# Side-chain chemistry at an antibody interface with argininosuccinate lyase

A protein surface that mixes charged, polar and aromatic groups poses a problem of compensation. A binder must cover its nonpolar patches while giving a new partner to each polar group that loses water. Here an antibody Fv is fitted to such a surface on argininosuccinate lyase from an Ignavibacteria bacterium, whose sequence may represent a single domain.

Target sequence: MKKAFYLAVFAVLFFAASQEVSAQAAQDFTLVNQTGVSIYQLHVSPSDTKMWGDDVLASGVLNSGTQTGIVFSPANEVCLYDIKVTDKDGSSLYWTGVDLCKYAEITLYYDFDKAEGTATFK

Starting Fv: VH: EVQLVESGGGLVQPGRSLRLSCAASGFSGFGNPMHWARQVPGKGLEWVSGIINSGATKEYADSVKGRFAMSRDNAKNSLYLEMNSLRTEDTALYYCAKAVLSELYPNYYYMAVWGQGTTVTVSS VL: DIQMTQSPSSLSASVGDRVTITCRASQSVESSLSWYQQKPGKAPKLLINSASTLQSGVPPWFSGSGSGTDFTLTISSLQPEDFATYYCQQSLKYPWTFGQGTKVEIK

All structures and shifts in binding are computed, and none is confirmed by experiment. Residues are numbered sequentially along each chain, not by an antibody scheme. Each trial alters the baseline, the best design so far, which is initially an Fv with no reliably modelled placement on the target.

## 1. Heavy-chain position 30

The change p.Phe30Ala, in CDR-H1, is predicted to be unfavorable for binding the target. It cuts an aromatic ring down to a methyl group, and lost nonpolar surface may be the cost. Neither design docks reliably, however, so no particular contact can be blamed. Phe30 stays.

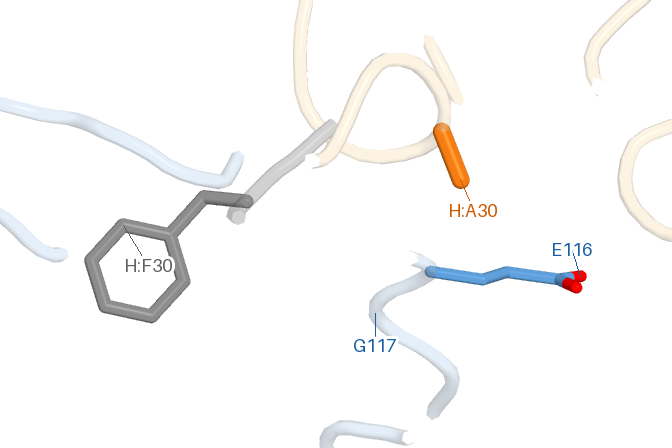
Heavy-chain p.Phe30Ala with target Glu116 and Gly117, the old binder laid onto the new pose (old side chain gray, new orange, target blue). The close-ups each come from a single predicted structure, whose polar contacts are dashed; the description keeps to bonds found in a majority of the models.

## 2. Heavy-chain positions 102 and 104

As a result of p.Ser102Trp and p.Leu104Pro together, predicted affinity decreases. Tryptophan adds bulk to CDR-H3, while proline restricts the backbone and removes an amide hydrogen. Either might hinder the loop, but the placement is still uncertain and their effects cannot be separated. Both are discarded.

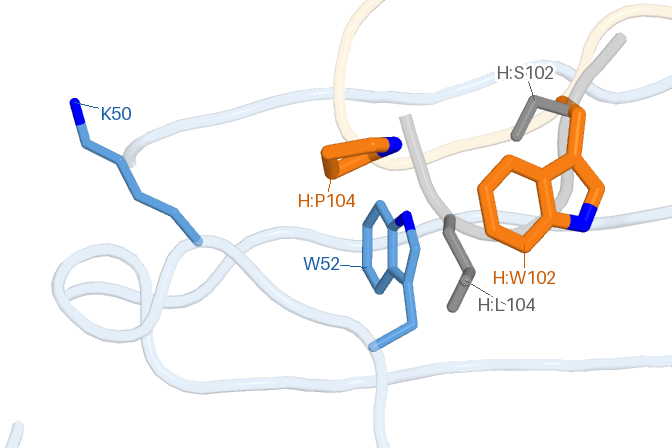
Heavy-chain p.Ser102Trp and p.Leu104Pro with target Lys50 and Trp52, the old binder laid onto the new pose.

## 3. Heavy-chain position 28

In the model, p.Ser28Asp appears inconsequential for binding. The added negative charge in CDR-H1 leaves the docking as unsettled as before, with no dependable contacts to interpret. The baseline is unchanged.

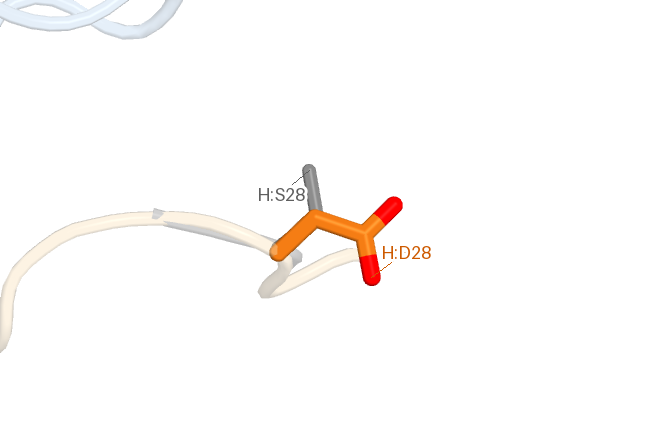
Heavy-chain p.Ser28Asp, with no target residue close enough to be drawn.

## 4. Heavy-chain position 53

For binding the target, p.Asn53Glu is predicted to be strongly favorable. The Fv now takes up a defined position, in which this CDR-H2 glutamate just grazes target Lys114 and Ala115. Attraction between the carboxylate and the lysine may help to orient it, but so faint a contact does not explain so large a gain. This design becomes the baseline.

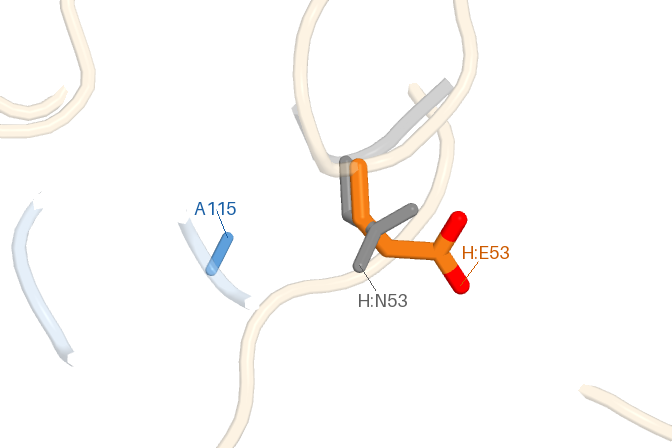
Heavy-chain p.Asn53Glu with target Ala115.

## 5. Light-chain position 91

With p.Ser91Thr, predicted affinity holds. Neither residue makes lasting contact with the target from this CDR-L3 position, so the extra methyl group probably has nothing to act on. The serine is retained.

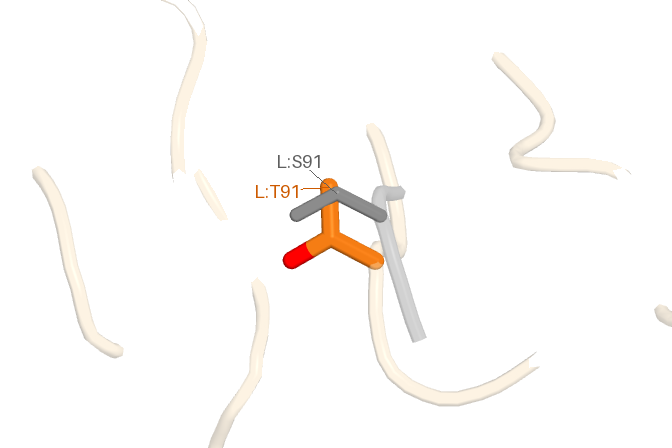
Light-chain p.Ser91Thr, with no target residue close enough to be drawn.

## 6. Heavy-chain position 101

The change p.Leu101Glu appears beneficial to modelled binding. In CDR-H3, the leucine rests against target Lys84 and Tyr94, whereas the glutamate forms a salt bridge with Lys84. A hydrocarbon side chain can cover a lysine but cannot offset its charge, which may be why a carboxylate suits this spot better. Glu101 is carried forward.

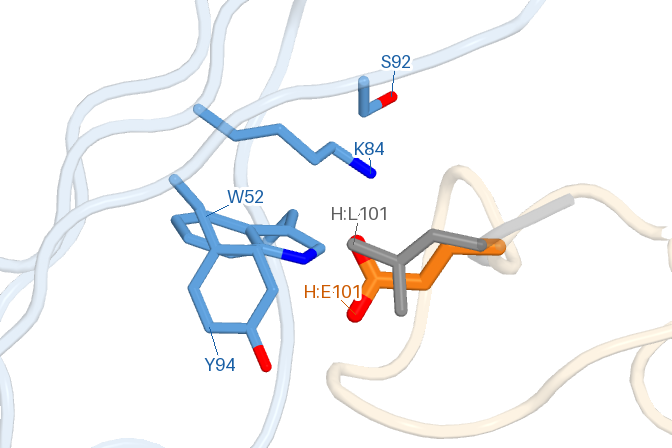
Heavy-chain p.Leu101Glu with target Trp52, Lys84, Ser92 and Tyr94.

## 7. Heavy-chain position 31

The computed effect of p.Gly31Phe on binding the target is favorable. Glycine at this CDR-H1 position offers only a backbone hydrogen bond to target Tyr110. Phenylalanine preserves that bond and lays its ring against target Tyr110, Phe112 and Ala115, while the backbone of heavy-chain Phe30 gains a hydrogen bond to target Ser91. The ring plausibly covers an unused nonpolar patch and steadies the loop. Phe31 joins the baseline.

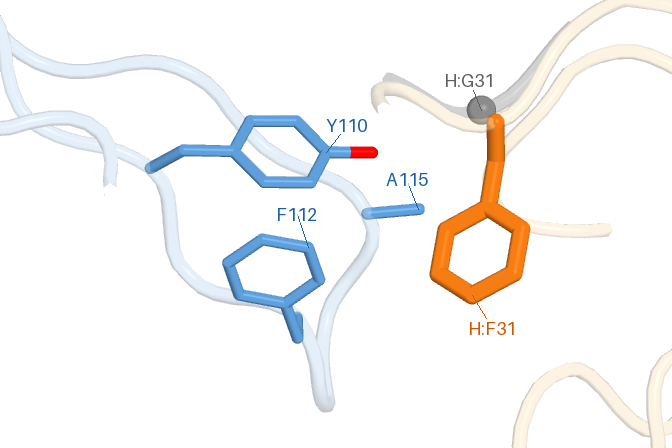
Heavy-chain p.Gly31Phe with target Tyr110, Phe112 and Ala115.

## 8. Heavy-chain position 104

After p.Leu104Lys, predicted affinity holds. Both residues form a backbone-to-backbone hydrogen bond with target Trp52, and lysine also leans on target Met51. The shared bond needs no particular side chain, which may explain the tolerance. The change is not adopted.

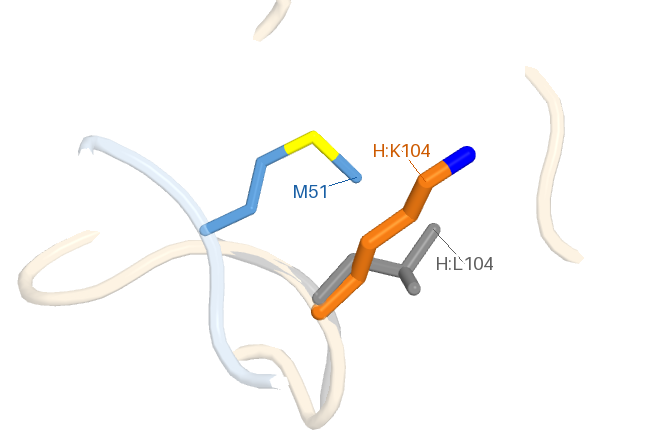
Heavy-chain p.Leu104Lys with target Met51.

## 9. Heavy-chain position 106

In the model, p.Pro106Lys appears detrimental to binding. The CDR-H3 proline sits against target Lys50, Met51 and Trp52, but lysine keeps no stable contact. Heavy-chain Tyr105 picks up packing with target Lys50 and Trp52 and a hydrogen bond to target Asp82.

Meanwhile, heavy-chain Glu101 loses its salt bridge, and the hydrogen bonds from heavy-chain Phe30 to target Ser91 and from heavy-chain Lys98 to the target Asp89 backbone disappear. Such scattered losses suggest that the rigid proline ring shapes the loop as well as touching the target. Pro106 stays.

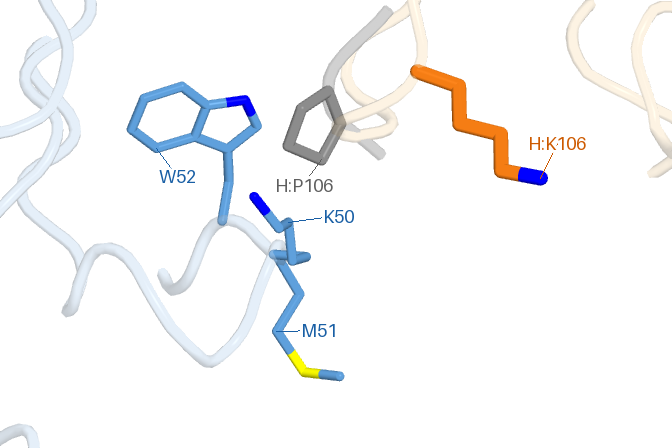
Heavy-chain p.Pro106Lys with target Lys50, Met51 and Trp52.

## 10. Heavy-chain positions 100 and 104

Together, p.Val100Leu and p.Leu104Lys are predicted to be favorable for binding the target. Leu100 lies against target Gly90, as valine does, and Lys104 again adds contact with target Met51 while keeping the backbone bond to target Trp52.

Lysine alone is neutral on this same baseline in trial 8, so the gain presumably comes from Leu100 or from the pairing. The longer leucine may fit more closely over the glycine, although its contact partner is unchanged and it is not tested alone. Both changes enter the baseline.

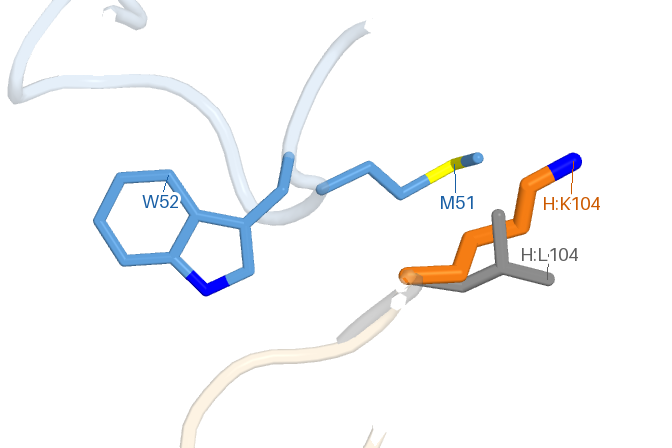
Heavy-chain p.Leu104Lys with target Met51 and Trp52.

## 11. Light-chain position 96

Following p.Trp96Phe, predicted affinity holds. Neither ring in CDR-L3 engages the target consistently. Heavy-chain Glu101 nevertheless exchanges its salt bridge for a hydrogen bond to target Ser92, suggesting that another polar partner can compensate. The baseline keeps Trp96.

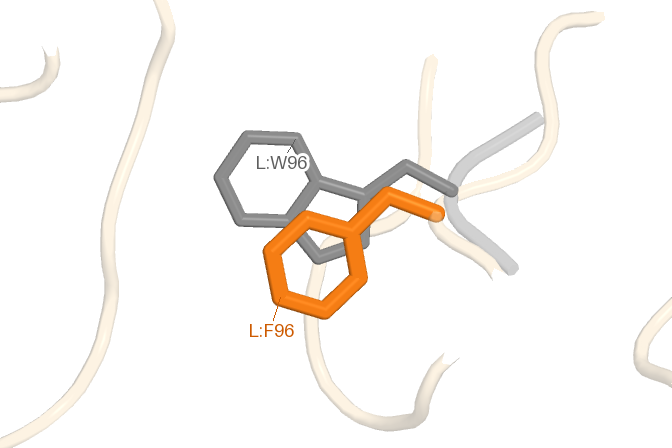
Light-chain p.Trp96Phe, with no target residue close enough to be drawn.

## 12. Heavy-chain position 104

The change p.Lys104Phe appears inconsequential for modelled binding. The backbone bond to target Trp52 survives, and packing moves from target Met51 to Gly53. Heavy-chain Glu101 trades its salt bridge for hydrogen bonding and packing with target Tyr94. Heavy-chain Glu103 gains a hydrogen bond to target His43, and heavy-chain Val2 leaves target Asp89. These exchanges seem to cancel, and Lys104 remains.

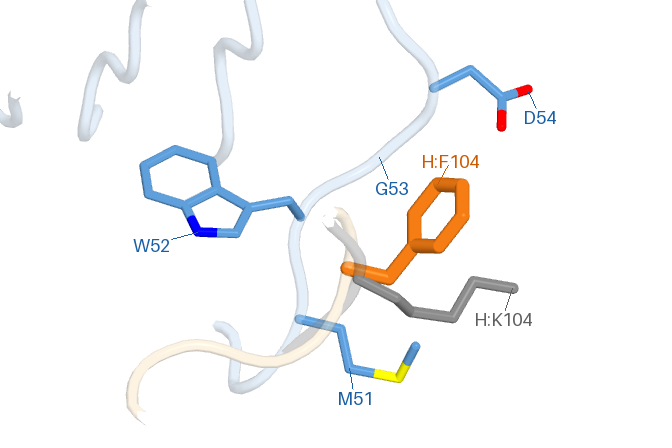
Heavy-chain p.Lys104Phe with target Met51, Trp52, Gly53 and Asp54.

## 13. Heavy-chain position 102

For binding the target, p.Ser102Thr is predicted to be unfavorable. The serine backbone forms a hydrogen bond to target Lys84, whereas threonine has no persistent contact. Also lost are the heavy-chain Glu101 salt bridge, the backbone bond from heavy-chain Lys104 to target Trp52, and the packing of heavy-chain Tyr105 on target Met51.

Lys104 instead bonds to target Ser45 and the backbones of target Pro46 and Thr49, evidently without making up the difference. Even one extra methyl group may be enough to disturb the loop here. Ser102 is kept.

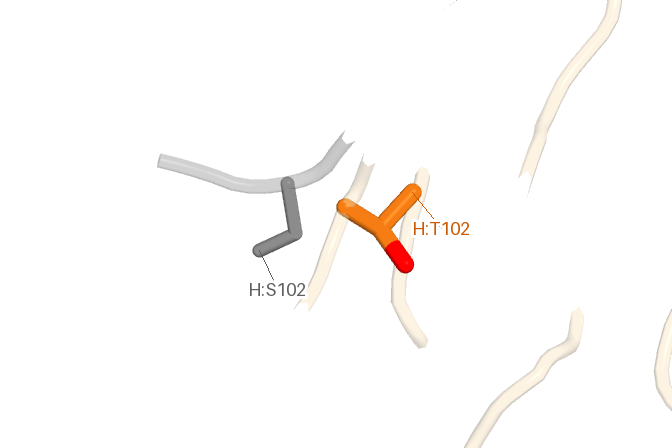
Heavy-chain p.Ser102Thr, with no target residue close enough to be drawn.

## 14. Heavy-chain position 57

With p.Thr57Glu, predicted affinity holds. This CDR-H2 position makes no sustained target contact with either residue, so the new carboxylate probably faces solvent. The change is set aside.

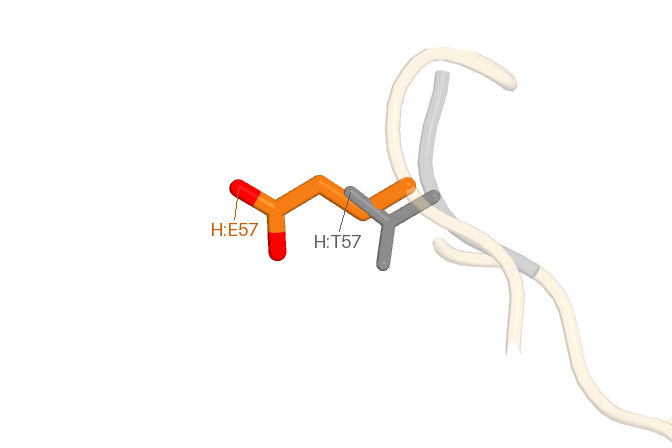
Heavy-chain p.Thr57Glu, with no target residue close enough to be drawn.

## 15. Heavy-chain position 102

In the model, p.Ser102Arg appears detrimental to binding. The Fv shifts on the target, and arginine loses the backbone bond to target Lys84 without finding a stable partner. The contacts that heavy-chain Glu101, Lys104 and Tyr105 lose in trial 13 break again. Lys104 now packs against target Lys50 and Trp52 and bonds to the target Thr49 backbone.

Because neutral threonine does similar damage, size is a likelier common cause than charge. The tryptophan of trial 2 fits that reading, though it is not tested alone. Ser102 stays.

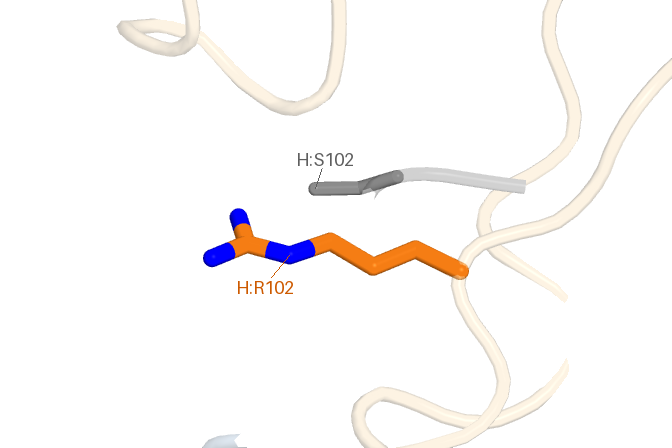
Heavy-chain p.Ser102Arg, with no target residue close enough to be drawn.

## The resulting design and the demands of the site

The best design is that of trial 10, carrying heavy-chain p.Gly31Phe, p.Asn53Glu, p.Val100Leu, p.Leu101Glu and p.Leu104Lys. It is predicted to bind far better than the starting Fv, through a confidently modelled interface.

Final Fv: VH: EVQLVESGGGLVQPGRSLRLSCAASGFSGFFNPMHWARQVPGKGLEWVSGIIESGATKEYADSVKGRFAMSRDNAKNSLYLEMNSLRTEDTALYYCAKALESEKYPNYYYMAVWGQGTTVTVSS VL: DIQMTQSPSSLSASVGDRVTITCRASQSVESSLSWYQQKPGKAPKLLINSASTLQSGVPPWFSGSGSGTDFTLTISSLQPEDFATYYCQQSLKYPWTFGQGTKVEIK

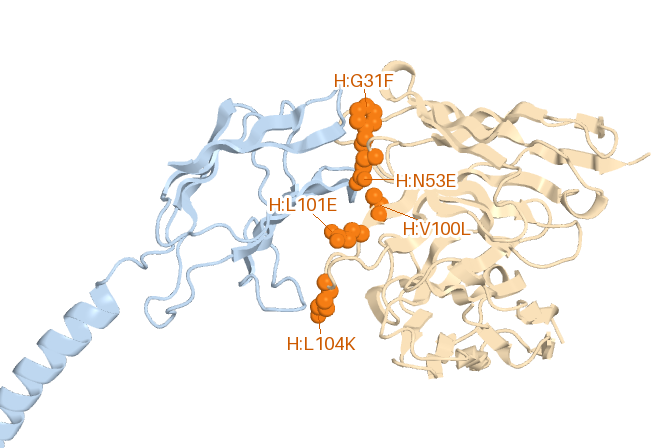
The whole final complex, with the target pale blue, the binder pale orange and side chains that differ from the start as orange spheres.

The predictions favor an interface carried by the heavy chain, with aromatic rings at positions 30 and 31. Phe30 nestles among target Thr35, Val37, Val85, Asp87, Ser91, Ser92, Leu93 and Tyr110, and its backbone bonds to Asp87 and Ser91. Phe31 covers the patch around target Tyr110 and Phe112. Glutamate is favored at heavy-chain position 53, although it makes no firm contact in the final model.

In CDR-H3, the models favor leucine at 100, alongside Lys104, and a carboxylate at 101 near target Lys84. They also favor a small serine at 102 and proline at 106 against target Lys50, Met51 and Trp52. Position 104 accepts leucine, lysine or phenylalanine, each preserving the backbone bond to target Trp52. Supporting contacts join heavy-chain Val2 and Lys98 to target Asp89, heavy-chain Glu103 to target Gln41, and heavy-chain Tyr105 to target Met51.

The changes tried at heavy-chain 28 and 57 and light-chain 91 and 96 offer no predicted gain. What the predictions advise against is removing the ring of heavy-chain Phe30, enlarging heavy-chain Ser102, or exchanging heavy-chain Pro106 for a flexible, charged residue.